A binder for this site on an SMI1/KNR4 family protein from Myxococcota has to complement a chemically mixed surface, in which several acidic side chains lie among aromatic rings and a loop of glycines and asparagines. Covering the nonpolar parts means also accommodating the charges and amides beside them.

Target sequence: MSGMRPELQAELERLERLLRRHGAPFTRRTGASDLDIARAERRTGIRMDEDLRALYRFSNGSEYEEAWFAVHTDQLEPFRLCPLDEVCTLHGWQRTHVDAARNNGGVAWDPRARRYDQHTRWLPFADFGNGNALLLFDADPAPGGHYGQVLSYQHEPDAIRYAATGLVELLRQSNALFEAHAAELLG

Starting binder, a 66-residue minibinder: MKLPKAYQKELKKMVSLIEKVVDEIAEEGEITPKNFNELTWQLDMLAIFIENLYKSQLKKEERKKR

Structure prediction before any mutation:
Amino acid sequence: MSGMRPELQAELERLERLLRRHGAPFTRRTGASDLDIARAERRTGIRMDEDLRALYRFSNGSEYEEAWFAVHTDQLEPFRLCPLDEVCTLHGWQRTHVDAARNNGGVAWDPRARRYDQHTRWLPFADFGNGNALLLFDADPAPGGHYGQVLSYQHEPDAIRYAATGLVELLRQSNALFEAHAAELLG
Amino acid sequence: MKLPKAYQKELKKMVSLIEKVVDEIAEEGEITPKNFNELTWQLDMLAIFIENLYKSQLKKEERKKR
């Protein structure tokens, strides 16, 4: 597959199989070109890692109703993959609305993430509820974290949680949640 | 196909957030820039969420007719 690591490909194939088993669609959209990806990186100031770039070459977003990531925060949240145009819009919105510096909505702050009022180095690549919940590619982790680790954001009260060490681990965890909770997540 | 429970919960959460902001306005006795922005944001998010879920439902109904 076009520069995609075997581990990422395996988790995407697992996702397709589990969705098919439950009668849920898995619609691959036209992938983003390398130029499209570079433009998004320039607009946001964030360089994606190889896995996230490979994912966008595979599909520039998912259909609105087709979640590709499940995350368990204070509830079980299904996230769709945002097309790059929406990633850039959400990045701009995040800069003005995320407040991670105070009590973090009563959620213990994970020390692998930096604590800022807003963070222009978090790239929102997936959403649920149109930005009321986001998955964030972290381009400026704290010491002990990893470039490209995934955080989740939840609006009101604003809360930042650690979700995964990277995209592959996010998909691995998500695929387990889809398997365990298919009725709630897929209908 | 029924709307998955996770999406039903999100709808209820959006309404709850709207009610929270309305309660804050009533307690403060004024519409401030902060509560104005929060309320209009939540109303827009709810409207977009409902619209897109409805469109998805219509697509599924069209597929059943084939």

The binder presents two helices to the target. Helix 1 and the loop before it run from the target's C-terminus past Pro78 and Phe128 to Glu156, while helix 2 crosses the target's Gly129–Asn132 loop and reaches Tyr64. Each trial mutates the template, meaning the best binder so far, initially the starting design. All structures and effects on binding come from computational prediction, and none is measured.

In the first trial, Met1Gly + Val21Thr is predicted to impair binding. Neither position, at the N-terminus or in helix 1, holds a steady target contact before or after. Elsewhere, hydrogen bonds from binder Glu10 to target Gln75 and from binder Glu38 to target His155 disappear. The effect is presumably indirect and cannot be assigned to either mutation.

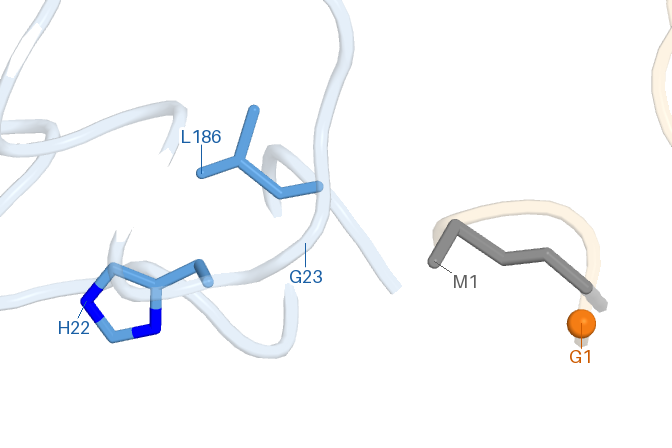
Met1Gly near target His22, Gly23 and Leu186, with the old side chain in gray, the new residue in orange and the target in blue. Here and below, any dashes link polar atoms that lie close in one sampled model; only those that persist from model to model count as bonds in the text.

Gln42Glu, in helix 2, leaves predicted binding about the same. The glutamine's hydrogen bond to target Asn132 gives way to one from the glutamate to target His155, which loses its bond to binder Glu38. This looks like an even exchange of polar partners, and the template is retained.

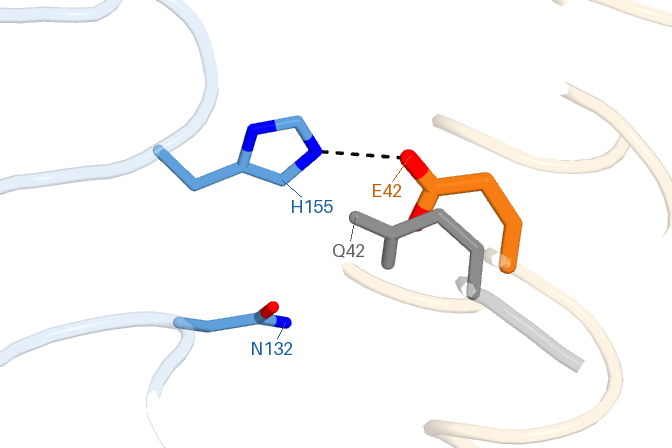
Gln42Glu with target Asn132 and His155.

Phe49Thr + Asn52Glu, both in helix 2, is predicted to impair binding severely. Phe49 rests against target Tyr64, Phe128 and Gly129, whereas threonine makes only a hydrogen bond to target Asn130. Position 52 stays against Tyr64, but binder Met45 loses its backbone hydrogen bond to Asn130. Lost nonpolar packing is a plausible cause, although this trial does not separate the mutations.

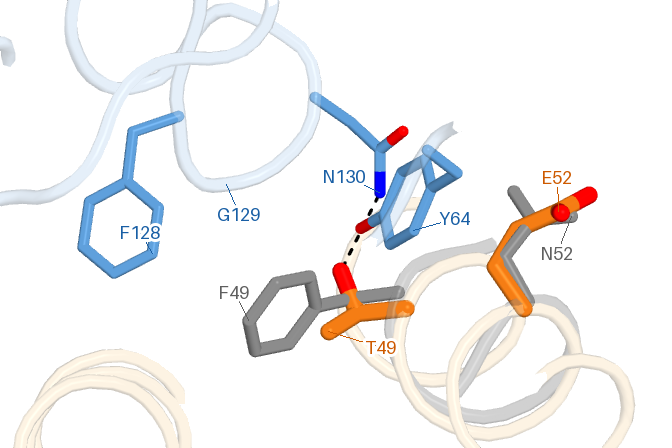
Phe49Thr + Asn52Glu with target Tyr64, Phe128, Gly129 and Asn130.

With Lys9Arg + Glu10Met in helix 1, binding is predicted to improve. Arginine preserves the lysine's salt bridge to target Glu184 and adds hydrogen bonds to target Gln75 and the Leu76 backbone. Glu10 bonds to Gln75 and touches target Phe128, but lies near the like charge of target Glu77. Methionine removes that charge and spreads across target Phe128, Gly129 and Asn132. Either mutation could contribute, and both enter the template.

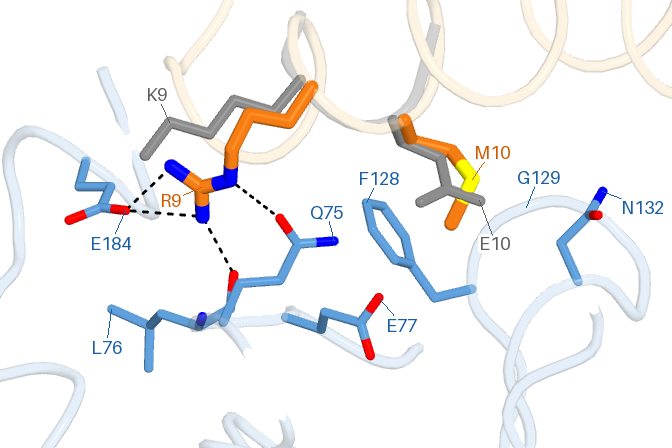
Lys9Arg + Glu10Met with target Gln75, Leu76, Glu77, Phe128, Gly129, Asn132 and Glu184.

Ala6His, near the start of helix 1, is predicted to impair binding by a large margin. Alanine sits against target Pro78 and forms a backbone-to-backbone hydrogen bond with target Glu184. Histidine reaches target Phe128 and Leu185 as well, but that bond is lost and binder Pro4 leaves the target's last three residues. The imidazole is probably too bulky and pushes this end of the binder away.

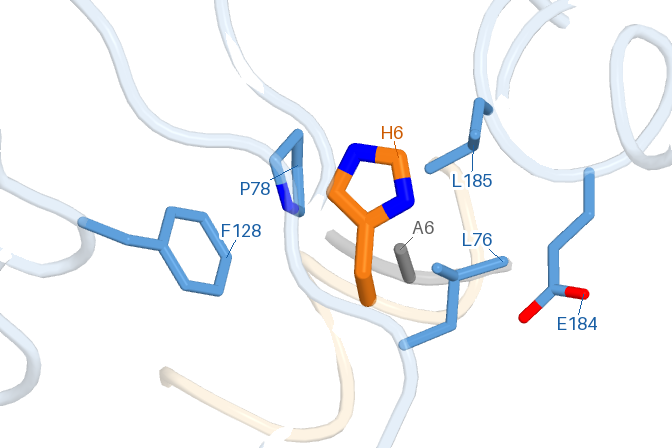
Ala6His with target Leu76, Pro78, Phe128, Glu184 and Leu185.

Phe49Leu makes no appreciable difference to predicted binding and is not adopted. Leucine keeps the contact with target Tyr64 while giving up Phe128 and Gly129. A sizeable hydrophobic side chain against the tyrosine apparently suffices, even without an aromatic ring.

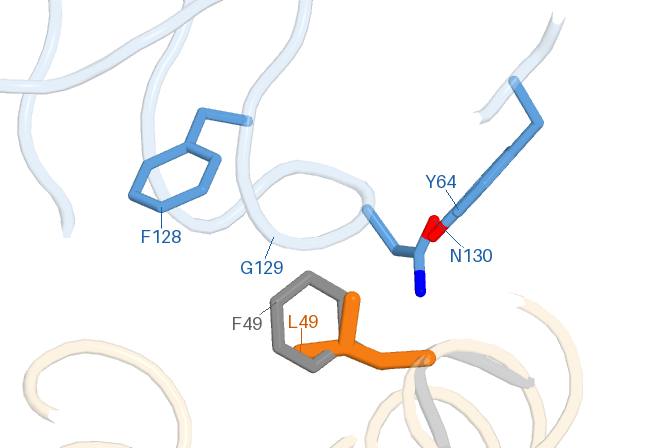
Phe49Leu with target Tyr64, Phe128, Gly129 and Asn130.

For Glu38Asn + Lys59Arg, at opposite ends of helix 2, the prediction is essentially unchanged. Asparagine drops the glutamate's hydrogen bond to target His155. Arginine forms a salt bridge with target Glu65, where the lysine has no steady partner in this template. The effects may cancel or may both be small, and neither mutation is kept.

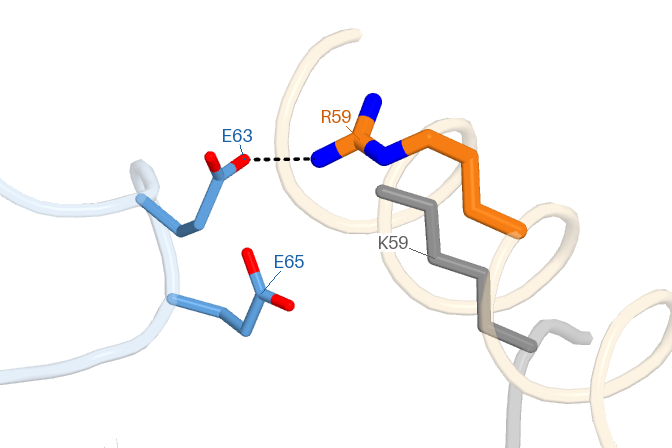
Lys59Arg with target Glu63 and Glu65.

Ala6Pro + Asn52Glu also yields similar predicted binding and is set aside. Proline lies against target Pro78 and Glu184, though it lacks an amide hydrogen and the backbone bond to Glu184 is gone. Its compact ring seems to fit where histidine does not. Glu52 maintains contact with target Tyr64, while binder Phe49 slips off target Phe128. Tolerance of Asn52Glu here points toward Phe49Thr as the main cause of the earlier loss.

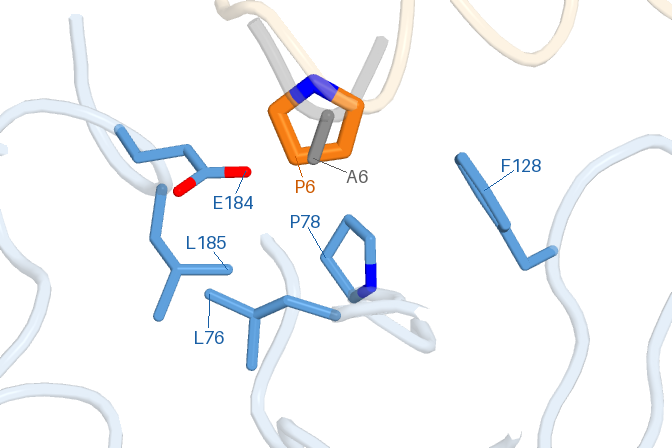
Ala6Pro with target Leu76, Pro78, Phe128, Glu184 and Leu185.

Gln42Val is predicted to be neutral for binding, so the glutamine stays. Valine loses the hydrogen bond to target Asn132 and finds no replacement contact. Together with the glutamate result, this suggests that the bond contributes little, perhaps because water can satisfy the same groups.

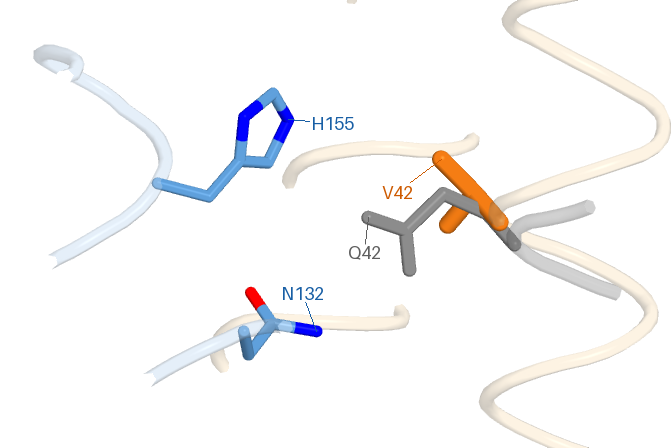
Gln42Val with target Asn132 and His155.

Lys2His, in the N-terminal loop, has no clear effect on predicted binding. Both side chains only graze target Gly187, leaving little to gain or lose, and the template stands.

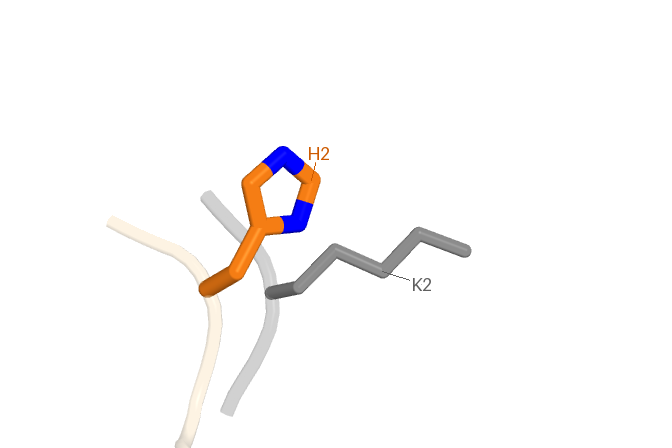
Lys2His, with no target residue close enough to be drawn.

Leu17Asn, in helix 1, is predicted to improve binding. Both residues lie against target Glu156, where a small polar amide may be a better neighbor for the carboxylate than a hydrocarbon. Binder Met14 gains contact with target Asn132, and binder Arg9 loses its hydrogen bond to target Gln75. Asparagine forms no new hydrogen bond to the target, so the contacts explain the gain only partly. Asn17 joins the template.

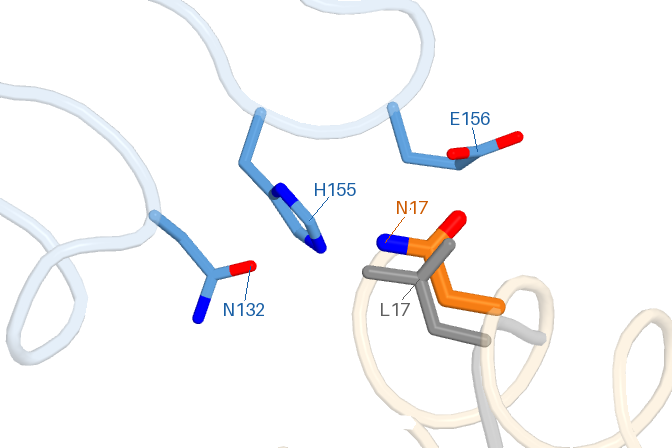
Leu17Asn with target Asn132, His155 and Glu156.

Phe49Ser is predicted to impair binding. Like threonine, serine trades the packing on target Tyr64, Phe128 and Gly129 for a hydrogen bond to Asn130, and binder Met45 again loses its backbone bond to that residue. Gains elsewhere, including a salt bridge from binder Lys13 to target Asp74, do not compensate. This single mutation supports the inference that position 49 needs hydrophobic bulk.

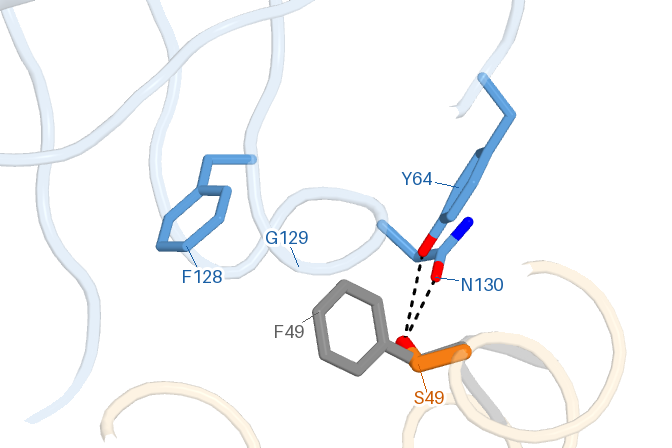
Phe49Ser with target Tyr64, Phe128, Gly129 and Asn130.

The helix 2 pair Trp41Tyr + Ser56Asp is expected to impair binding. In this template the tryptophan covers target Gly131, Asn132 and His155, whereas the smaller tyrosine merely brushes Asn130. Aspartate retains the serine's contact with target Glu65 and adds a hydrogen bond to its backbone, but brings two negative charges together. Binder Gln42 also loses its bond to Asn132. Reduced coverage, repulsion or both could be responsible.

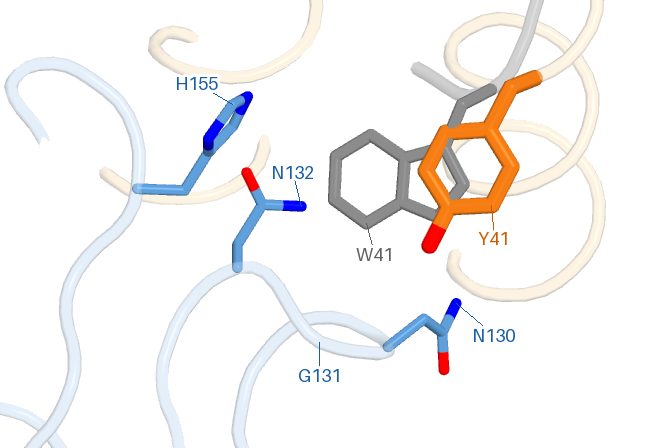
Trp41Tyr with target Asn130, Gly131, Asn132 and His155.

Met10Glu restores the starting residue and is predicted to impair binding sharply. Glutamate still touches target Phe128 and Gly129 and forms a hydrogen bond to Asn132, but its charge is again close to target Glu77. Binder Met14 and Trp41 both lose contact with Asn132. Because Arg9 remains, this trial isolates the value of methionine, which probably covers the patch without repulsion or the cost of stripping water from a carboxylate.

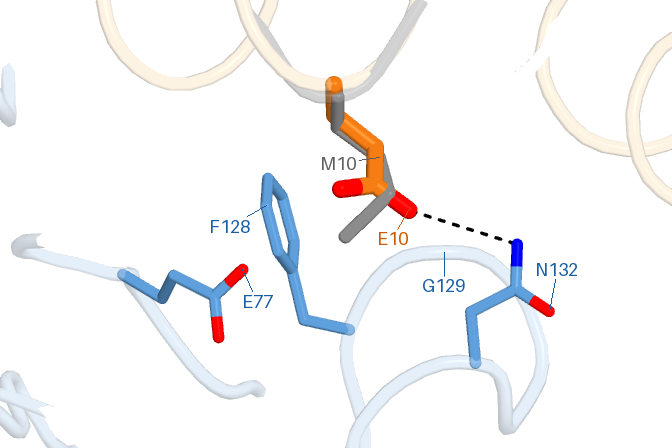
Met10Glu with target Glu77, Phe128, Gly129 and Asn132.

Ile48Leu + Lys59Glu, in helix 2, leaves the prediction much as it is, and neither is carried forward. Leucine settles against target Asn130, which isoleucine scarcely reaches, and binder Leu53 gains contact with target Tyr64. Glutamate abolishes the salt bridge that Lys59 makes with target Glu63 in this template. That bridge comes and goes between models and may matter little, though the added packing could mask its loss.

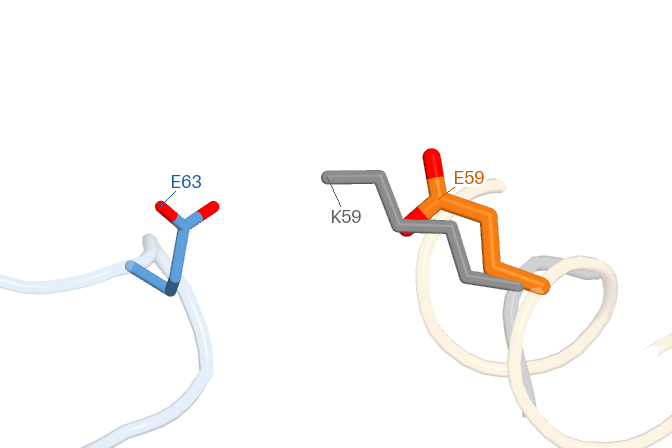
Lys59Glu with target Glu63.

The best design overall carries Lys9Arg + Glu10Met + Leu17Asn, all in helix 1. Its interface is modelled with confidence, and it is predicted to bind far better than the starting design.

Final sequence: MKLPKAYQRMLKKMVSNIEKVVDEIAEEGEITPKNFNELTWQLDMLAIFIENLYKSQLKKEERKKR

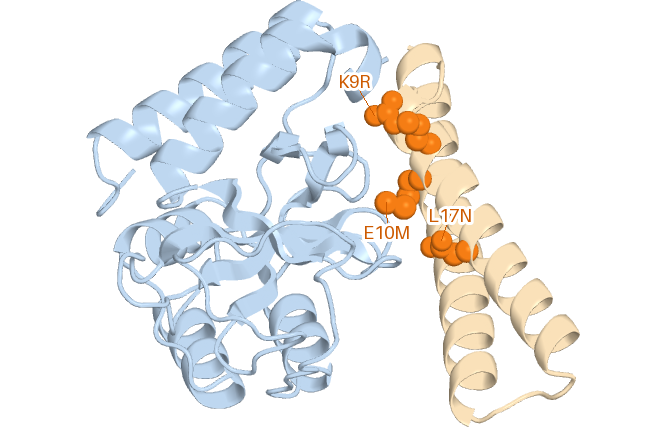
The final complex, with the target in pale blue, the binder in pale orange and the side chains that differ from the start as orange spheres.

The predictions favor a binder with nonpolar side chains over the target's Phe128 and Tyr64. Binder position 10 is best served by an uncharged residue such as methionine, and position 49 by phenylalanine or leucine. Position 6 appears to need a compact residue, so that the N-terminal segment can remain against target Glu184 through Gly187. Asparagine is preferred to leucine at position 17, beside target Glu156. Arg9, bridging to target Glu184, and Trp41, over the target's Gly131 and Asn132, belong to the favored interface, although neither is tested alone. Binder positions 2 and 42 tolerate the substitutions tried, as do 38, 48, 52 and 59 within paired mutations. The predictions argue against an acid at position 10 near target Glu77, a bulky residue at 6 and a small polar residue at 49, and in these cases new contacts or hydrogen bonds do not make up for what is lost.